Antibody Fv mutations against an archaeal DUF91 domain-containing protein

The target was a DUF91 domain-containing protein from Archaea: MIKAKLIKHDRYVKELVSLIRPNYDSISTHIFLSNNKRVIGEIDIVAEKNGKIDVFEVKCSYRIYKARQQLRKIKKYLDKPINNFFFYCGSANLLHLINI

The starting Fv, numbered sequentially along each chain, was: VH: EVKLLESGGGLVQPGGSLKLSCAASGFTFKNYAMNWVRQAPGKGLEWIGEINIDGSKTNYTPSLKDKFIISRDNAKNTLYLQMIKVRSEDTALYYCVRELSPFIPFDSWGQGTLVTVSA VL: QAVVTQESALTTSPGETVTLTCRSSTGAVTTFNFANWVQEKPDHLFTGLIGGTSYRLPGVPARFSGSLIGDKAALTITGAQTEDEAIYFCALIYNRLLVFGGGTKLTVL

In silico complex, binder last:
């Protein structure tokens, strides 16, 4: 049962959306990645500004290597060009621009 | 190599108008948001505003919103700044600046064009 | 109404480490102010160095690094060189509003 971690993760996603919203034209959360008919992953946040898409991976703790792996997967399977890749560590309130 | 060349500066009387140009080369201009920044004599830098890749949206420093119009012509690789009813405090060097990403707005700079407003 | 404050002048020597700071009047600088650092050399030659607090732009020497130190954004030059003598501006982002600091004149003697 994934109750406490999932609730905390969703809280950090909402927190990040609130913090970045003034800087973006539109924001979507919980975007599914799929190939053909199968879901292969989930994007925490997709944000658009100036016609360009940024992607945000949210973790509760500072797991930058796991976040980088997830972002590489998003880069591989999302059928849209991605401008920037970000990692947010909720417990530290730190946002990193990641080079993928 | 990214190159930005501003032009159209010069002497203008208070209440007049002026349109500055910035010729871009060395990159795919239509793929980049752009900014204007100015520096008054002996003063620091002031961000004027930005324009998105297709020119459909602009954003300005609130106090400057009705003084300037930013536009672009992607077919001509040119960014523009229209100055409206200029005042003496608008005397400055005006810089064309390329935005690398939404949070890195000042990656490549032109050399500036001087606007002098005097009676 | 945010005011961004930098040291007016700093002096260092070749080979030394120097840190320039960037303070916000609204409170602590965080990664959500996306601090940017720009170098001005004579005559009005501007070059971007750091964006997004710590992201070093392509072509910028590795001796330049950006960080948060306490409540401020910081630009650190590790092993300063004579050609680093310049004016350094920081900029902070506040909900799409970009505000520059007054600039720091760095002298390398």

All structures and outcomes were computed rather than measured, with effects on binding inferred from models of the complex.

The first candidate combined Y to R at position H:32 with R to V at position L:96 (H: and L: mark the binder's heavy and light chains; target residues have no prefix). Predicted affinity fell sharply against the starting reference, and no reliable pose emerged. H:Y32 had only grazed K52, whereas L:R96 in CDR-L3 had hydrogen-bonded to P22 and N23 and formed a salt bridge with D25. Losing that arginine seemed the likelier cause, but the two effects were not separated.

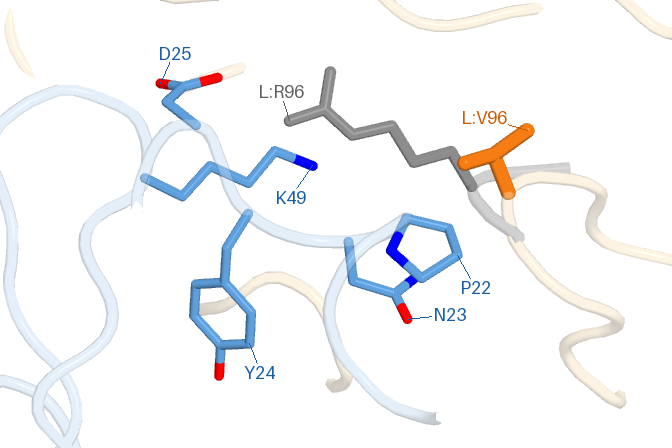
R to V at position L:96, with the old side chain gray, the new one orange and target residues P22, N23, Y24, D25 and K49 blue. The close-ups each come from a single predicted structure, whose polar contacts are dashed; the text follows the consensus of the predictions, so the two can differ.

R to D at position L:96, tried alone, made the modelled interaction much weaker. The complex could not be placed with confidence. Aspartate probably could not reproduce arginine's hydrogen bond to the P22 backbone, and its negative charge would repel the former salt-bridge partner, D25.

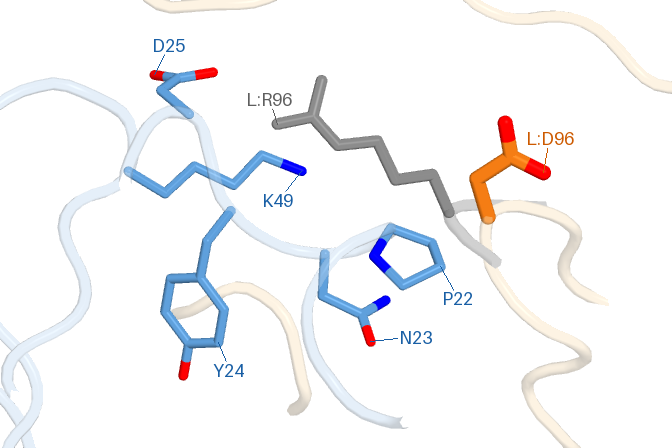
R to D at position L:96, shown with target residues P22, N23, D25 and K49.

With F to Y at position L:32, predicted affinity dropped steeply. This CDR-L1 phenylalanine had rested against L16, L19, I20, Y88 and L95, a hydrophobic patch spanning helix and strands. Tyrosine's hydroxyl may have lacked room or a polar partner there, though there was no dependable pose to check.

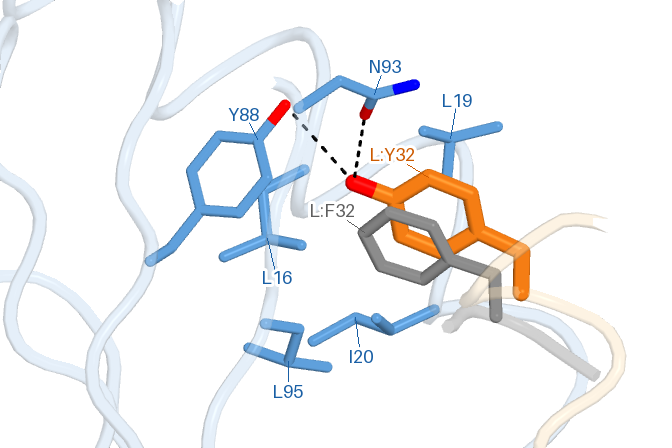
F to Y at position L:32, among target residues L16, L19, I20, Y88 and L95.

G to P at position L:52 strengthened the modelled interaction, and this candidate became the reference. The CDR-L2 glycine had made no consistent contact, while proline lay against L97. A small, rigid, nonpolar ring plausibly suited that leucine and may have steadied the loop. Elsewhere, L:R96 stopped packing against N23.

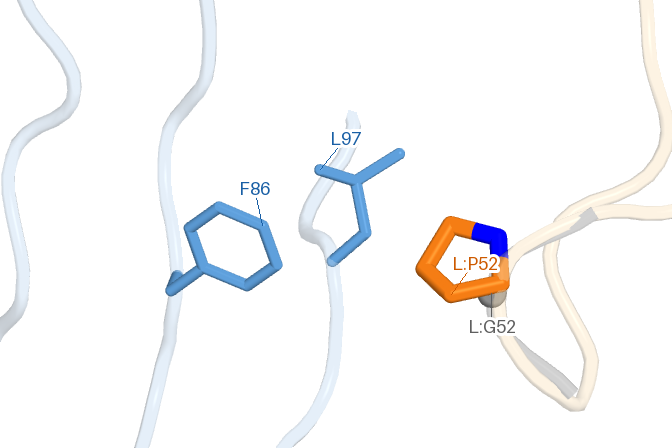
G to P at position L:52, with target residues F86 and L97.

The next candidate paired S to L at position H:101 with F to Y at position L:32, and predicted affinity fell far below the reference. Its binding mode was uncertain. Leucine could not supply the hydroxyl of H:S101, a CDR-H3 residue that had hydrogen-bonded to N84. However, the tyrosine had already been damaging alone in the hydrophobic patch, so the leucine's own effect remained unknown.

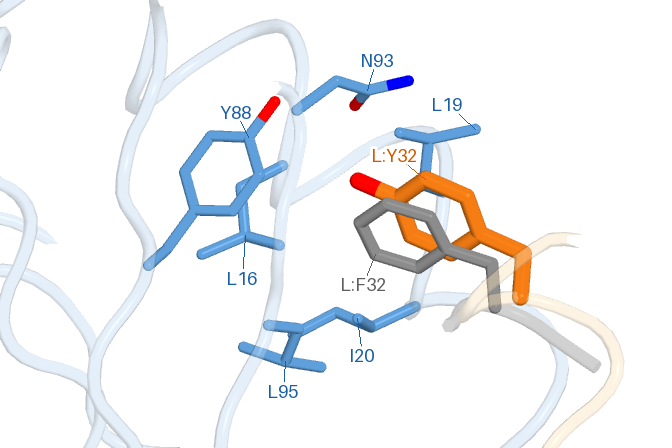
F to Y at position L:32, overlaid on the earlier design's pose with target residues L16, L19, I20, Y88 and L95.

After Y to Q at position L:55, the modelled interaction got weaker. Both side chains lay against L97 from CDR-L2, so the contacts offered no clear explanation. The reference kept its tyrosine.

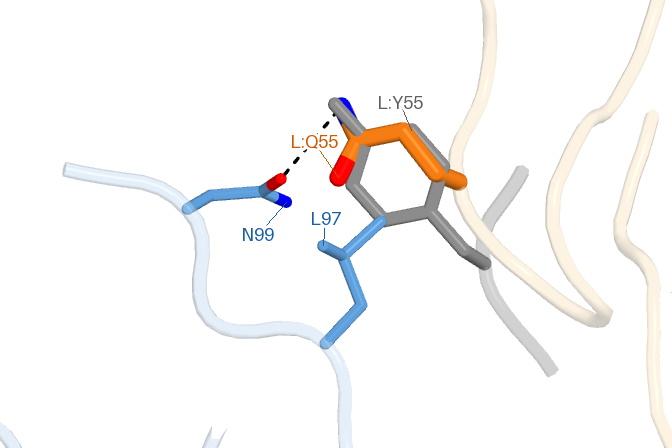
Y to Q at position L:55, with target residues L97 and N99.

F to T at position H:103 brought a large fall in predicted affinity. The CDR-H3 phenylalanine had nestled against N23, Y24 and F86, and its replacement gave no trustworthy pose. Threonine was probably too short and polar to cover this largely aromatic surface.

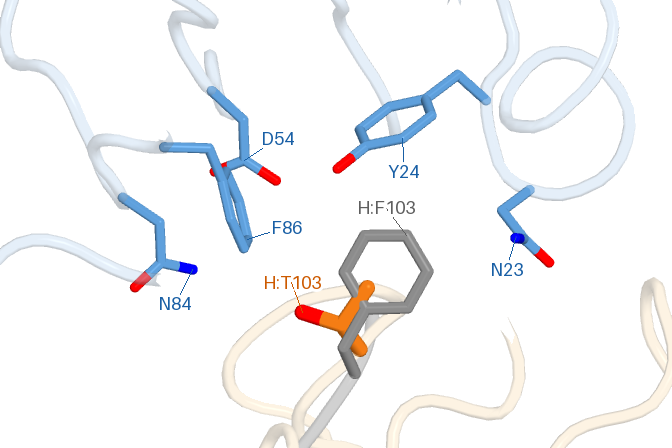
F to T at position H:103, shown with target residues N23, Y24 and F86.

F to M at position L:32 weakened the modelled interaction. Methionine still reached L19 and L95 but gave up the ring's contacts with L16, I20 and Y88. Hydrophobic character alone was apparently insufficient: a slender, flexible chain covered less of the patch than a broad, flat ring.

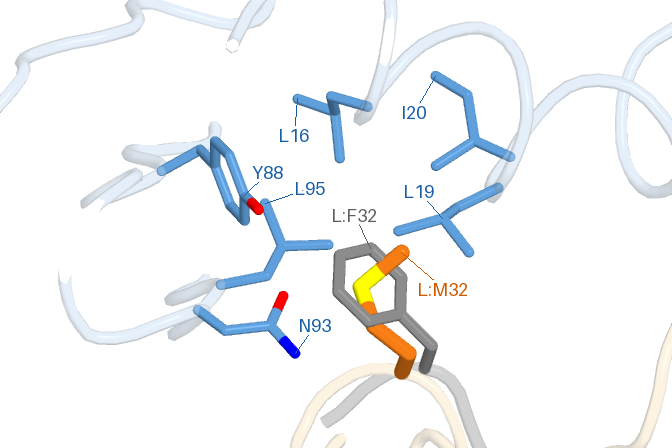
F to M at position L:32, among target residues L16, L19, I20, Y88 and L95.

For T to L at position L:31, predicted affinity fell a long way. The CDR-L1 threonine had touched L94 and L95 and hydrogen-bonded to the L95 backbone. Leucine has no hydroxyl for that bond, and its bulk may have crowded the strand, although the model settled on no convincing arrangement.

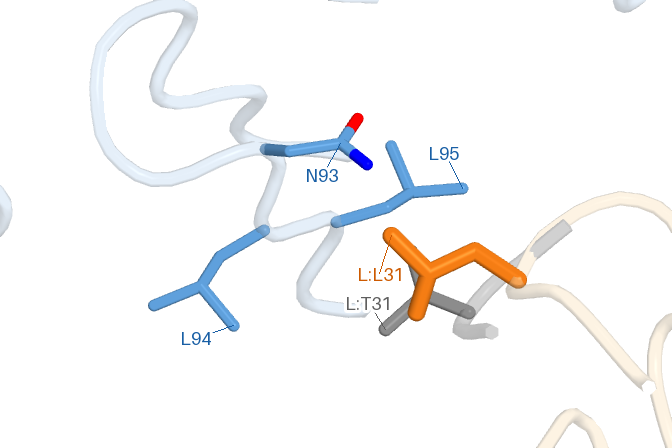
T to L at position L:31, beside target residues N93, L94 and L95.

A to G at position H:33 came together with T to S at position L:31, and predicted affinity rose. Both joined L:P52 in the new reference. Glycine in CDR-H1 only brushed N50, as alanine had. Serine kept the packing and backbone hydrogen bond at L95 while letting go of L94. In CDR-H3, H:E99 gained a salt bridge with K49 and H:P102 came against Y24. Removing methyl groups may have let the Fv settle differently, but neither mutation could be credited alone.

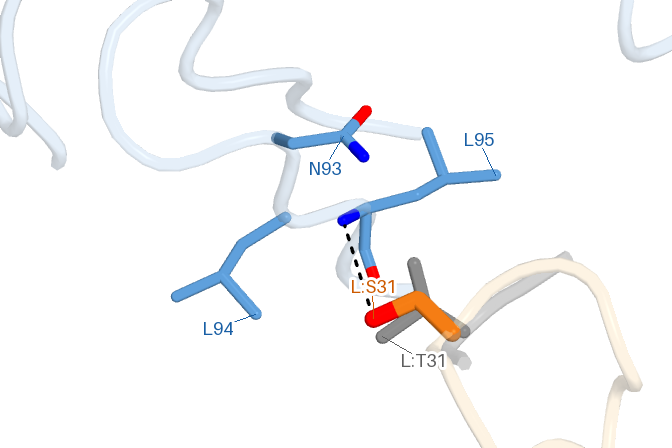
T to S at position L:31, beside target residues N93, L94 and L95.

R to K at position L:96 left predicted affinity essentially unchanged, and the reference retained arginine. Lysine stayed against P22 but lost the hydrogen bond to its backbone, and it no longer sat close to the like-charged K49. These effects may have offset each other. Set beside the aspartate result, this suggested that a long, positive side chain mattered more than that particular bond.

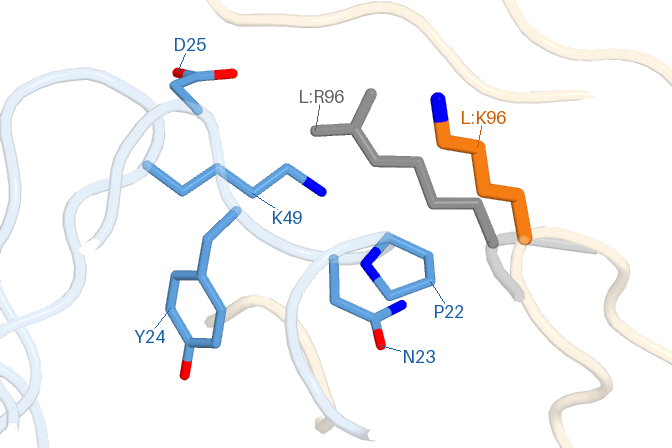
R to K at position L:96, shown with target residues P22, N23, D25 and K49.

With G to A at position H:33 and S to E at position L:31, the modelled interaction became weaker. The restored alanine and H:N52 both packed against N50, but H:I53 lost its backbone hydrogen bond to it. Glutamate merely skimmed N93, L94 and L95, without serine's hydrogen bond. Packing of L:P52 against L97 and of L:R96 against P22 also disappeared. A long, charged residue may have displaced the light chain, though alanine's share was unresolved.

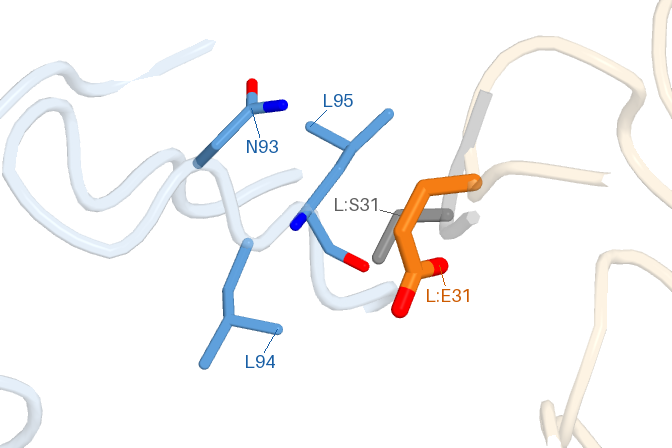
S to E at position L:31, with target residues N93, L94 and L95.

S to I at position L:31 lowered predicted affinity greatly. Isoleucine leaned on N93 and L94 in place of serine's packing and hydrogen bond at L95. L:F32 and L:F34 also came away from L95, and L:P52 from L97. The bulky, branched side chain seemed to prop the light chain off the strand, costing more hydrophobic contact than it supplied.

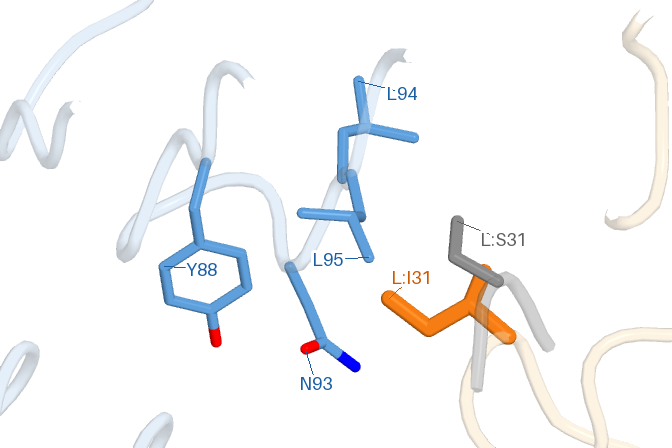
S to I at position L:31, with target residues Y88, N93, L94 and L95.

Y to E at position H:32, combined with Y to M at position L:55, gave a weaker modelled interaction. Glutamate turned a glancing contact with K52 into a salt bridge, methionine preserved the packing against L97, and L:F32 picked up I20. These seemingly favorable contacts did not account for the decline, which could not be assigned to either mutation.

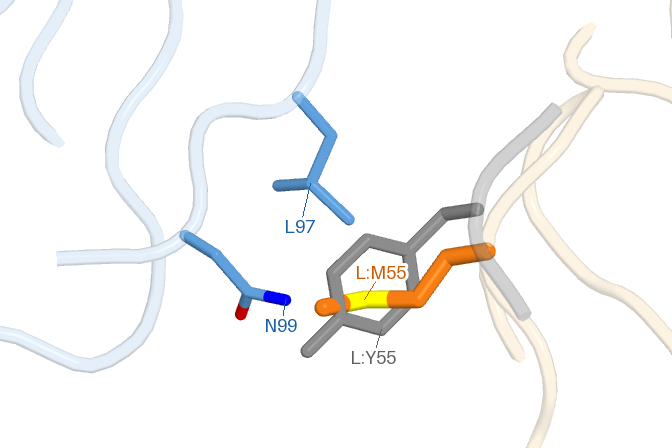
Y to M at position L:55, with target residues L97 and N99.

Y to Q at position L:55 was tried again on the current reference, and predicted affinity rose substantially. The mutation was kept. Glutamine only grazed L97, where tyrosine had packed, and the new contacts lay in the heavy chain: H:Y32 against K52, H:E99 against K49, and H:S101 against N83 in place of its hydrogen bond to N84. The same mutation had been unfavorable before H:G33 and L:S31 were present. With them, a smaller side chain may have allowed the heavy chain to sit closer.

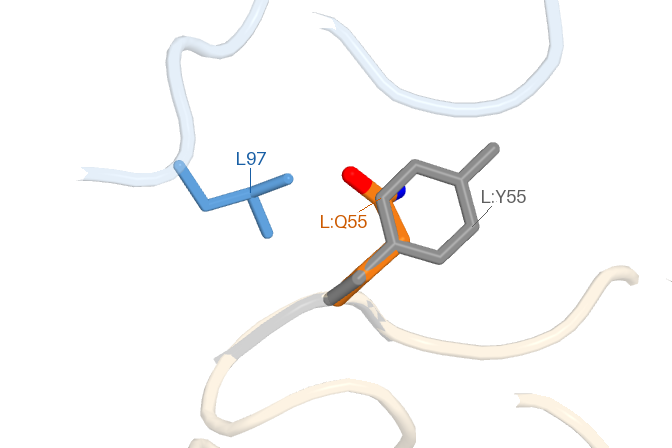
Y to Q at position L:55 near target residue L97, with the old binder overlaid on the new pose.

That candidate was the best overall, with a far stronger modelled interaction than the start and a confidently predicted interface. It carried A to G at position H:33, T to S at position L:31, G to P at position L:52 and Y to Q at position L:55.

Its sequence was: VH: EVKLLESGGGLVQPGGSLKLSCAASGFTFKNYGMNWVRQAPGKGLEWIGEINIDGSKTNYTPSLKDKFIISRDNAKNTLYLQMIKVRSEDTALYYCVRELSPFIPFDSWGQGTLVTVSA VL: QAVVTQESALTTSPGETVTLTCRSSTGAVTSFNFANWVQEKPDHLFTGLIGPTSQRLPGVPARFSGSLIGDKAALTITGAQTEDEAIYFCALIYNRLLVFGGGTKLTVL

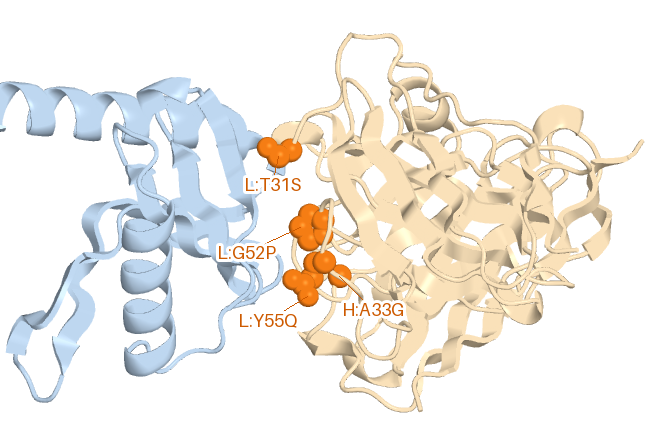
The whole final complex, with the target pale blue, the binder pale orange and side chains that differ from the start as orange spheres.

The predictions favored phenylalanine at two anchors: L:32 on the patch of L16, L19, I20, Y88 and L95, and H:103 against N23, Y24 and F86. They also favored a small hydroxyl-bearing residue at L:31 to bond with the L95 backbone, proline at L:52 against L97, and arginine or lysine at L:96 near P22 and D25. In the final model, acidic H:E50 and H:E99 paired with K49, H:P102 lay among Y24, K49 and their neighbors, and L:F34 covered F86 and L95, though none of these binder positions was varied.

The choices to avoid, by the same predictions, were tyrosine or methionine at L:32, threonine at H:103, larger side chains at L:31 and a negative charge at L:96. An added salt bridge to K52 did not guarantee a gain. Glutamine at L:55 was favored only alongside H:G33 and L:S31, so the models supported carrying those residues forward together.